Mutations in a minibinder against a putative sterol carrier protein

The target, a putative sterol carrier protein or one domain of it, had this sequence: MYEPFSEAWAKAYCEALNANEAYRQAAATWEGAIVLAVEADPALGLEEKRGIYLDLHHGQCRGARQASPEDFEQAPYVITADARTWKELTEGVMDPVSALMRGKLKLEKGDMAALAGYMMAALELTNTARQVPTLYPEGL

The starting binder, 76 residues long, had this one: QLSKPIKKLIKFYEIALKKYKEFKKKIEEFIKNGGTREEKPTLFYIYDQWKKFMKKYERELKEDIREDRERQRRKQ

A model of the two together, with the target as the first chain:
């Protein structure tokens, strides 16, 4: 079991993405690193925002790490949500397009028009995250 | 005049419908050329997912329009 948004979780997620043929095909033309971030929630032990940096390119994850402050600043895409939302996305309770429409997923940096063309890739990102064994904090 | 939430839903429906039709054509041509689901399982999976998106947003859009029409009728 991996702690969510940890270095080890990010690497396992990257490996799972590279094994997902549907993601590879849906994201075949995608260019741009993405930081996925969870909002701070002290009640859950998340004292500050935490993110993972994903070097996504043409349907492949070329590398992943826990996001540094520099990664947040330099990545072309930063997508943020609270912990409950990330859990619901990975469990399939909510799809990422619906989450964006409802403001549950926030595009803090990046081009929304570009993202609209990759709805299926976004779905497969969340489906793939479900495959990573994750230890959720108590209270989720 | 359509509300902002309905306008956003229309945009996503149009994307899903366009992609559904695109993949439907790919599937039909592949089958016509003797292809099977077992040869390209990911292609059929992606088609199924676009079909699900298309049907979900179509249903939600029809519900929102019907609700709006009923609201207008009740104001009489």
């Amino acid at each position: 079991m991996y702690e969510p948004f940890s270095e080890a979780w990010a690497k396992a997620y990257c490996e799972a993405l590279n094994a997902n043929e549907a993601y590879r095909q849906a994201a075949a033309t995608w260019e741009g690193a993405i930081v996925l971030a969870v909002e701070a929630d002290p009640a859950l032990g998340l004292e500050e925002k935490r993110g993972i940096y994903l070097d996504l390119h043409h349907g492949q994850c070329r590398g992943a790490r826990q996001a540094s402050p520099e990664d947040f600043e330099q990545a072309p895409y930063v997508i943020t949500a609270d912990a409950r939302t990330w859990k619901e996305l990975t469990e399939g309770v909510m799809d990422p397009v619906s989450a964006l429409m409802r403001g549950k997923l926030k595009l803090e940096k990046g081009d929304m028009a570009a993202l609209a063309g990759y709805m299926m890739a976004a779905l497969e990102l969340t489906n793939t995250a479900r495959q990573v064994p994750t230890l959720y904090p108590e209270g989720l | 005049q359509l509300s902002k939430p309905i306008k956003k839903l229309i945009k996503f429906y149009e994307i899903a419908l366009k992609k559904y039709k695109e993949f439907k054509k790919k599937i039909e041509e592949f089958i016509k050329n003797g292809g099977t689901r077992e040869e390209k399982p990911t292609l059929f999976y992606i088609y199924d997912q676009w079909k699900k998106f298309m049907k979900k947003y179509e249903r939600e859009l029809k519900e929102d329009i019907r609700e709006d029409r009923e609201r207008q009728r009740r104001k009489q």

The site was mostly helical. The target's Val97, Met101, Ala116, Met119, Met120 and Leu123 formed a nonpolar surface, bordered by Asp95, Ser98, Arg102 and Glu124, with another patch around Glu21, Ala22 and Gln25. The binder's first helix brought Phe12 and Ile15 to the nonpolar surface. Its second helix laid Thr42, Tyr45 and Ile46 on the Ala22 patch and continued across the site with Gln49, Trp50, Phe53, Lys56 and Tyr57.

All structures and outcomes here came from calculation, and none was measured experimentally. Each design was made by mutating the running best, initially the starting binder, and was compared with it.

1. The mutation p.Tyr57Leu, in the second helix, was predicted to improve binding greatly. The tyrosine had rested on the target's Val97, whereas leucine only grazed Val97, Met101 and Met119. The binder's first helix gained contacts, with Phe12 reaching the target's Met112, Ile15 reaching Ala113 and Lys19 reaching Gly117, although Ile15 left Met119 and Gln49 left Met120. Removing the bulky ring probably let the helices settle better. This design became the running best.

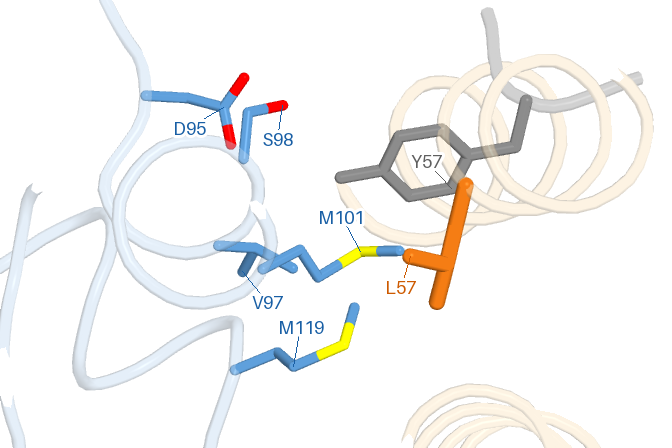
The p.Tyr57Leu mutation beside target Val97, Met101 and Met119, with the old side chain gray, the new one orange and target residues blue. Here and below, any dashes link polar atoms that lie close in one sampled model; the description keeps to bonds found in a majority of the models.

2. Together, p.Phe12Tyr, p.Thr42Ser, p.Tyr45Phe and p.Phe53Tyr were strongly disfavored by the calculation. The variant could not be placed reliably on the target, so its contacts were unknown. It added hydroxyls to two rings in largely nonpolar surroundings, trimmed a side chain touching the target's Glu21, Ala22 and Gln25, and removed the hydroxyl that bonded to Glu124. Any of these might have mattered, and none was kept.

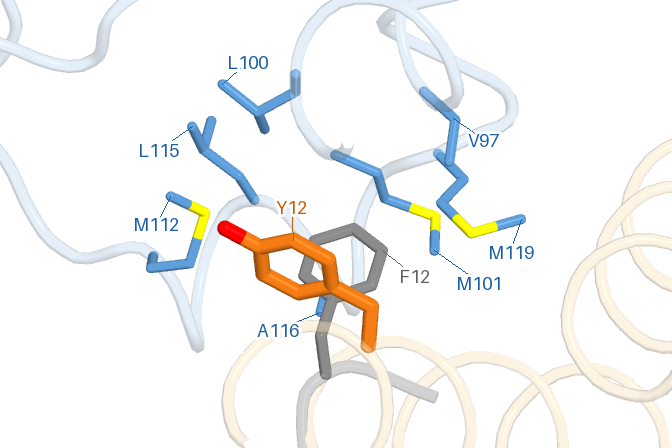
The p.Phe12Tyr mutation, with the variant laid onto the earlier design's pose, near target Val97, Met112, Ala116 and Met119.

3. With p.Leu9Gln and p.Trp50Phe, the binder was predicted to bind more tightly. Both positions kept their target partners, Met101 for residue 9 and Met119 and Met120 for residue 50. Nearby, the binder's Leu57 settled against Val97 and Met119, while its Glu60 lost a salt bridge to Arg102. The smaller ring may have fitted the methionines better, but the two effects could not be separated. Both mutations entered the running best.

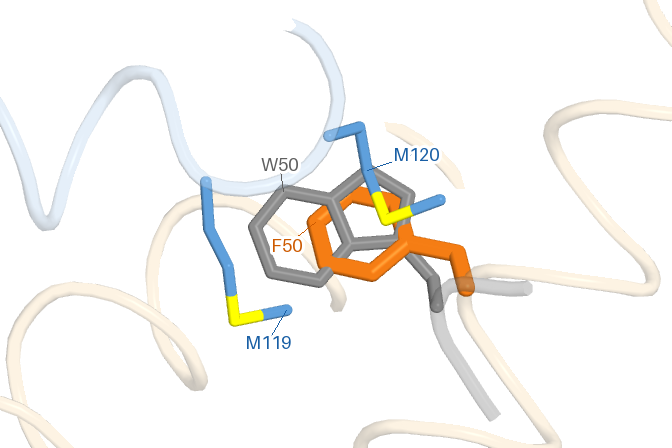
The p.Trp50Phe mutation next to target Met119 and Met120.

4. The pair p.Ile6Ala and p.Glu60Leu was expected to give a weaker binder. Position 6 had no lasting contact with the target in either form. Glu60 had sat close to the like charge of the target's Asp95 but hydrogen-bonded to Ser98; leucine gave up both interactions and only brushed Ser98, Met101 and Arg102. The cost could have come from the lost bond or from poorer packing within the binder at position 6. The running best stood.

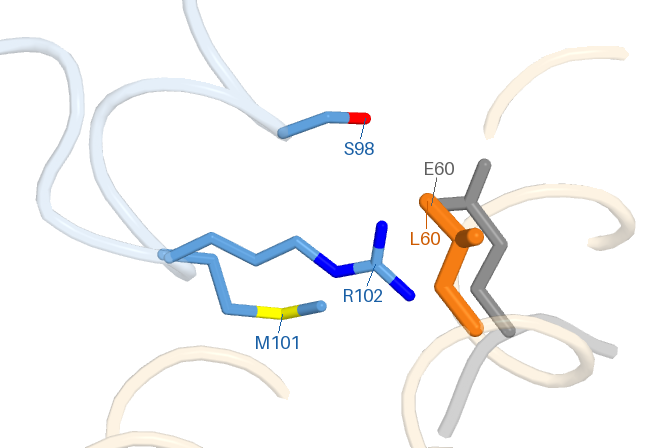
The p.Glu60Leu mutation near target Ser98, Met101 and Arg102.

5. Combining p.Lys19Asn with p.Phe53Ile was predicted to impair binding. Asn19 stayed against the target's Gly117, as the lysine had. Ile53 kept Asp95 and Val97 but exchanged Met119 and Leu123 for Met120, so the smaller side chain covered a different part of the nonpolar surface. This design alone could not show which mutation was responsible, and both were dropped.

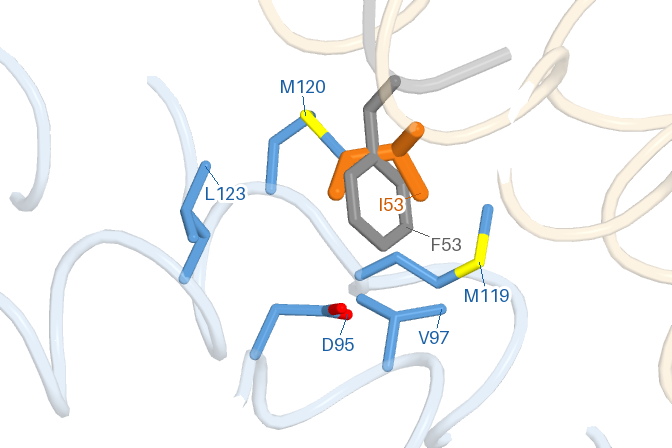
The p.Phe53Ile mutation among target Asp95, Val97, Met119, Met120 and Leu123.

6. The design carrying p.Leu43Lys and p.Tyr45Phe was predicted to bind much more weakly. Residue 43 was marginal to the target's Gln25 before and after. Phe45 still lay on Ala22 but, lacking a hydroxyl, could not hydrogen-bond to Glu124. That loss was the likeliest cause, and it fitted design 2, although p.Tyr45Phe was never made alone. The running best kept Leu43 and Tyr45.

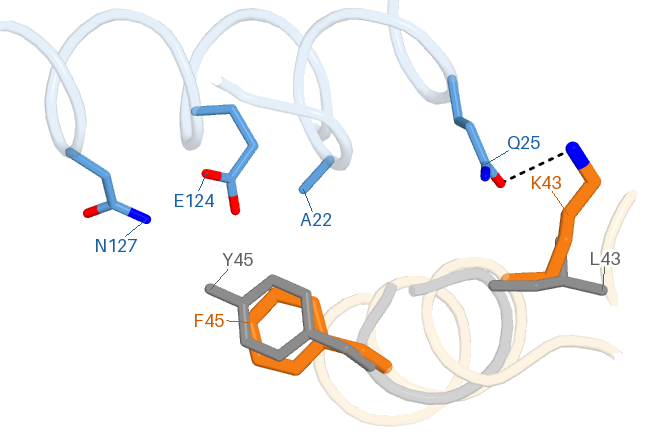
The p.Tyr45Phe and p.Leu43Lys mutations with target Ala22, Gln25, Glu124 and Asn127.

7. On its own, p.Lys19Asn was disfavored by the calculation. Both side chains touched the target's Gly117, so the contacts offered little explanation. Asparagine is shorter, uncharged and less suited to a helix than lysine, and any of these properties could have counted. The mutation may therefore have accounted for the loss in design 5. Lys19 was retained.

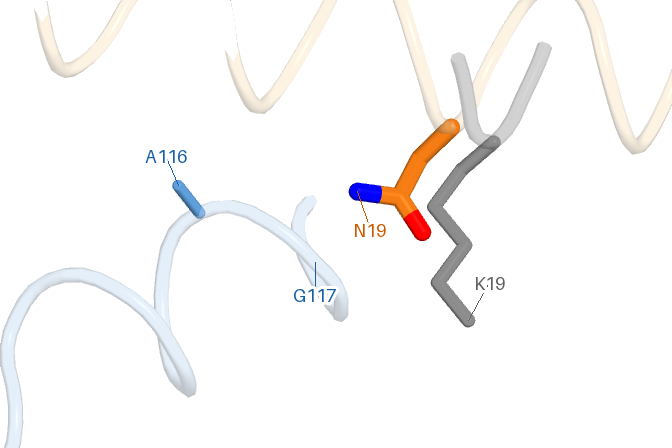
The p.Lys19Asn mutation beside target Ala116 and Gly117.

8. Four mutations in the second helix, p.Phe53Trp, p.Met54Ser, p.Lys56Ala and p.Leu57Lys, were together predicted to impair binding. Trp53 kept the nonpolar contacts of the phenylalanine and hydrogen-bonded to the target's Asp95, while Ser54 lost a faint touch on Met119. Ala56 gave up the salt bridge to Asp95, which Lys57 took over while also bonding to Ser98. The new polar bonds apparently did not make up for the losses, including the leucine's cover of Val97 and Met119. Nothing was carried forward.

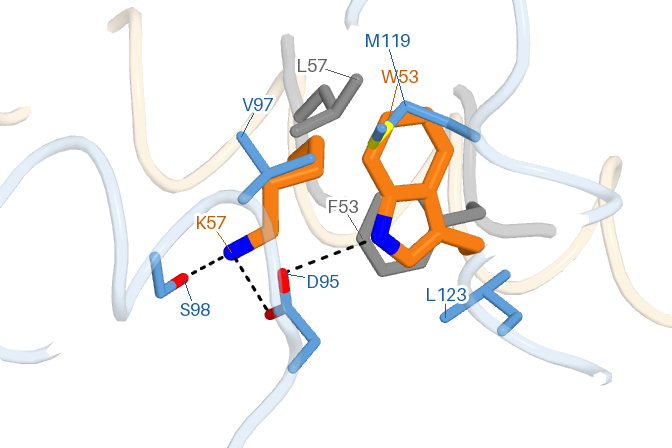
The p.Phe53Trp and p.Leu57Lys mutations facing target Asp95, Val97, Ser98, Met119 and Leu123.

9. Introducing p.Phe12Tyr and p.Phe53Lys left predicted binding essentially unchanged. Tyr12 withdrew from the target's Val97, Met101, Leu115 and Met119 and lay against Met112, Ala113 and Ala116. Lys53 formed a salt bridge with Asp95 while its aliphatic stem touched Met120 and Leu123, a sensible arrangement where charged and nonpolar surfaces meet. A gain at one position may have offset a loss at the other. The running best was not replaced.

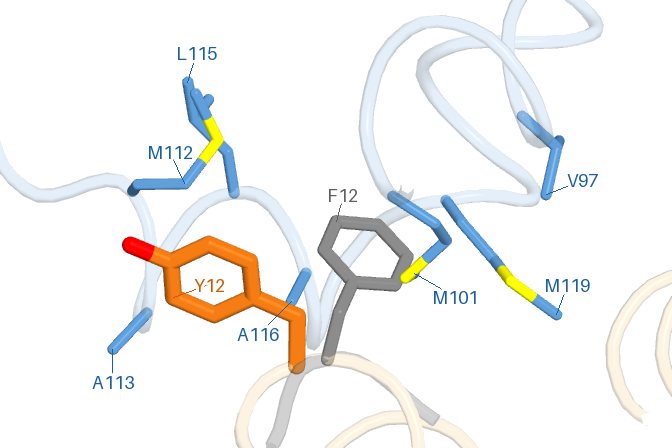
The p.Phe12Tyr mutation amid target Val97, Met101, Met112, Ala113, Ala116 and Met119.

10. A binder with p.Phe50Tyr and p.Glu60Gln was expected to be weaker. Tyr50 still met the target's Met119 and Met120. Gln60 kept the hydrogen bond to Ser98, shed the charge near Asp95 and touched Arg102. These contacts looked no worse and did not explain the result, though a hydroxyl beside the methionines may have been costly to bury. Neither mutation was adopted.

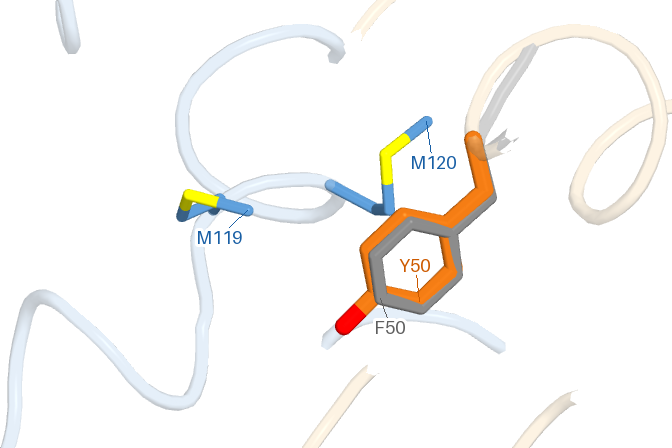
The p.Phe50Tyr mutation against target Met119 and Met120.

11. The single mutation p.Ala16Gln, in the first helix, was predicted to weaken binding sharply. Glutamine kept the alanine's contact with the target's Met119 and added a hydrogen bond to the backbone of Ala116. However, the binder's Phe50 and Phe53 both lost Met119, and Ile15 lost Ala113. With these neighbors, the longer side chain seemed to disturb packing worth more than its new bond. Ala16 stayed in the running best.

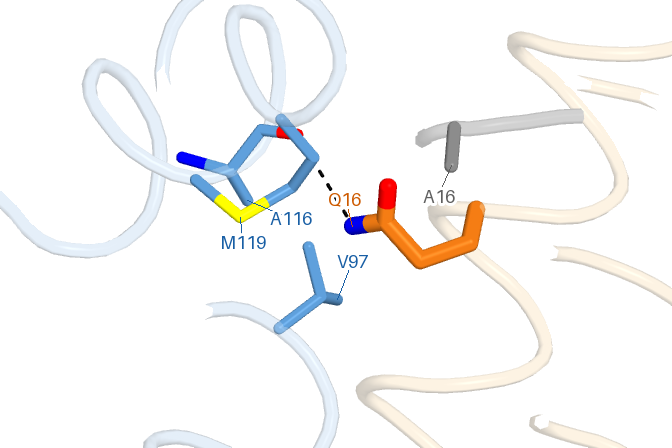
The p.Ala16Gln mutation near target Val97, Ala116 and Met119.

12. For p.Ile15Trp with p.Phe50Asn, the calculation showed no appreciable difference. Trp15 kept the target's Ala113 and traded Ala116 for Met112, while Asn50 held Met120 but lost Met119. Added bulk on the first helix may have compensated for the smaller, polar residue on the second. A ring at position 50 was evidently dispensable in this combination, but the running best remained as it was.

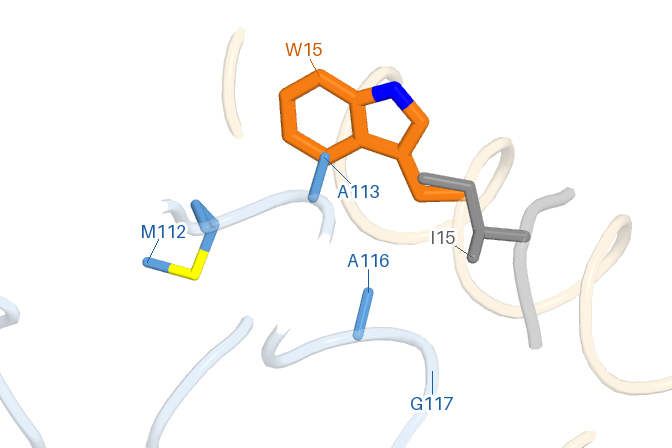
The p.Ile15Trp mutation over target Met112, Ala113, Ala116 and Gly117.

13. The mutations p.Ala16Glu and p.Glu60Asp were predicted to impair binding severely. Glu16 put a carboxylate against the target's nonpolar Met119, without the backbone bond that glutamine had made, and the binder's Phe50 and Leu57 lost that methionine. The shorter Asp60 hardly reached Ser98 and no longer bonded to it. Crowding around Met119, as in design 11, was a plausible contributor. Both were discarded.

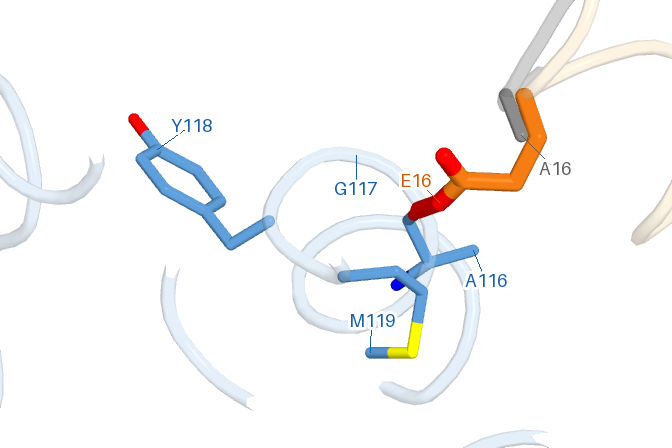
The p.Ala16Glu mutation beside target Ala116, Gly117, Tyr118 and Met119.

14. The combination of p.Ile15Phe, p.Ala16Gln, p.Phe53Ile and p.Glu60Leu was favored by the calculation. Phe15 lay on the target's Ala116 but not Ala113, and Gln16 again touched Met119 and bonded to the Ala116 backbone. Ile53 exchanged Met119 for Met120 while keeping Asp95, Val97 and Leu123. Leu60 rested against Arg102, giving up the Ser98 bond but removing the charge near Asp95. Three of these mutations had appeared in disfavored designs, so context mattered. Perhaps the smaller Ile53 left room for Gln16 at Met119, though no design isolated that pairing. All four entered the running best.

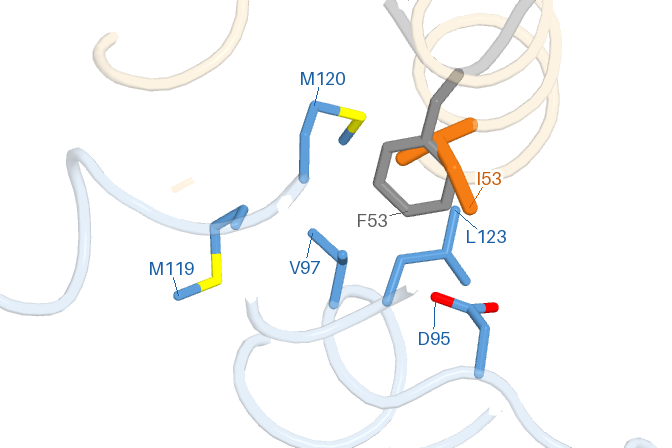
The p.Phe53Ile mutation with target Asp95, Val97, Met119, Met120 and Leu123.

15. With p.Phe50Ile alone, the design was predicted to bind more weakly. Isoleucine touched the target's Met119 as well as Met120, whereas the phenylalanine by then touched only Met120. Yet the binder's Phe12 lost Met119 and Ile53 lost Met120. The branched side chain probably gained its contact at its neighbors' expense, and Phe50 was kept.

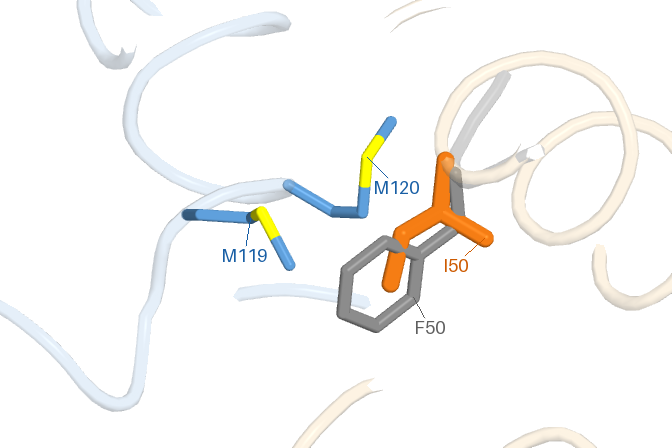
The p.Phe50Ile mutation alongside target Met119 and Met120.

16. The set p.Phe12Leu, p.Gln16His, p.Leu57Ile and p.Asp64Asn was expected to make a far weaker binder. Leu12 kept the target's Met101 and reached Met112 but lost Val97, Leu100 and Met119. His16 touched Val97, Ala116 and Met119 without the backbone bond, and Ile57 lost Ser98. Asn64 gave up a salt bridge to Arg102, as did the binder's neighboring Glu63. Both the nonpolar center and the charged rim had lost contacts, so no one mutation could be blamed. None was kept.

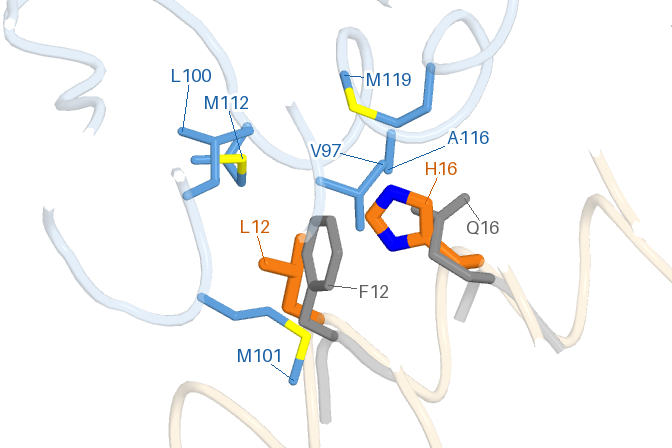
The p.Phe12Leu and p.Gln16His mutations among target Val97, Leu100, Met101, Met112, Ala116 and Met119.

Design 14 was the best overall, carrying p.Leu9Gln, p.Ile15Phe, p.Ala16Gln, p.Trp50Phe, p.Phe53Ile, p.Tyr57Leu and p.Glu60Leu. It had a confidently modelled interface and was predicted to bind far more tightly than the starting binder.

Its sequence was: QLSKPIKKQIKFYEFQLKKYKEFKKKIEEFIKNGGTREEKPTLFYIYDQFKKIMKKLERLLKEDIREDRERQRRKQ

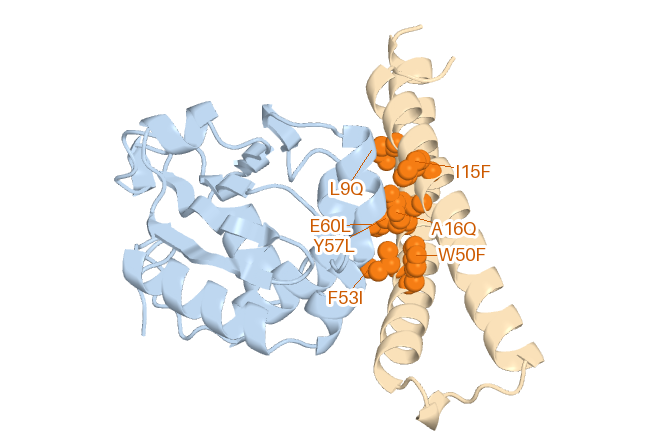
The final complex, with the target pale blue, the binder pale orange and side chains that differ from the start shown as orange spheres.

The predictions favored covering the target's Val97, Met101, Met119, Met120 and Leu123 with nonpolar side chains of moderate size. Leucine in place of tyrosine at binder position 57 was the clearest gain, and phenylalanine was preferred to isoleucine at 50. The best design also used Phe12 at the center and Ile53 beside it, although lysine at 53, paired with the target's Asp95, was tolerated in one combination. Position 16 depended on its neighbors: glutamine was accepted only alongside Phe15, Ile53 and Leu60, and alanine was much preferred without them.

Around the rim, the favored design matched the target's charges, with Tyr45 bonded to Glu124, Lys56 to Asp95, and Glu63 and Asp64 to Arg102, while Thr42 and Ile46 covered the patch from Glu21 to Ala26. The predictions argued against removing the Tyr45 hydroxyl, putting asparagine at 19, or enlarging residue 16 without adjusting the residues around it. An extra hydrogen bond or contact was not enough when neighboring side chains lost their hold on the target's methionines.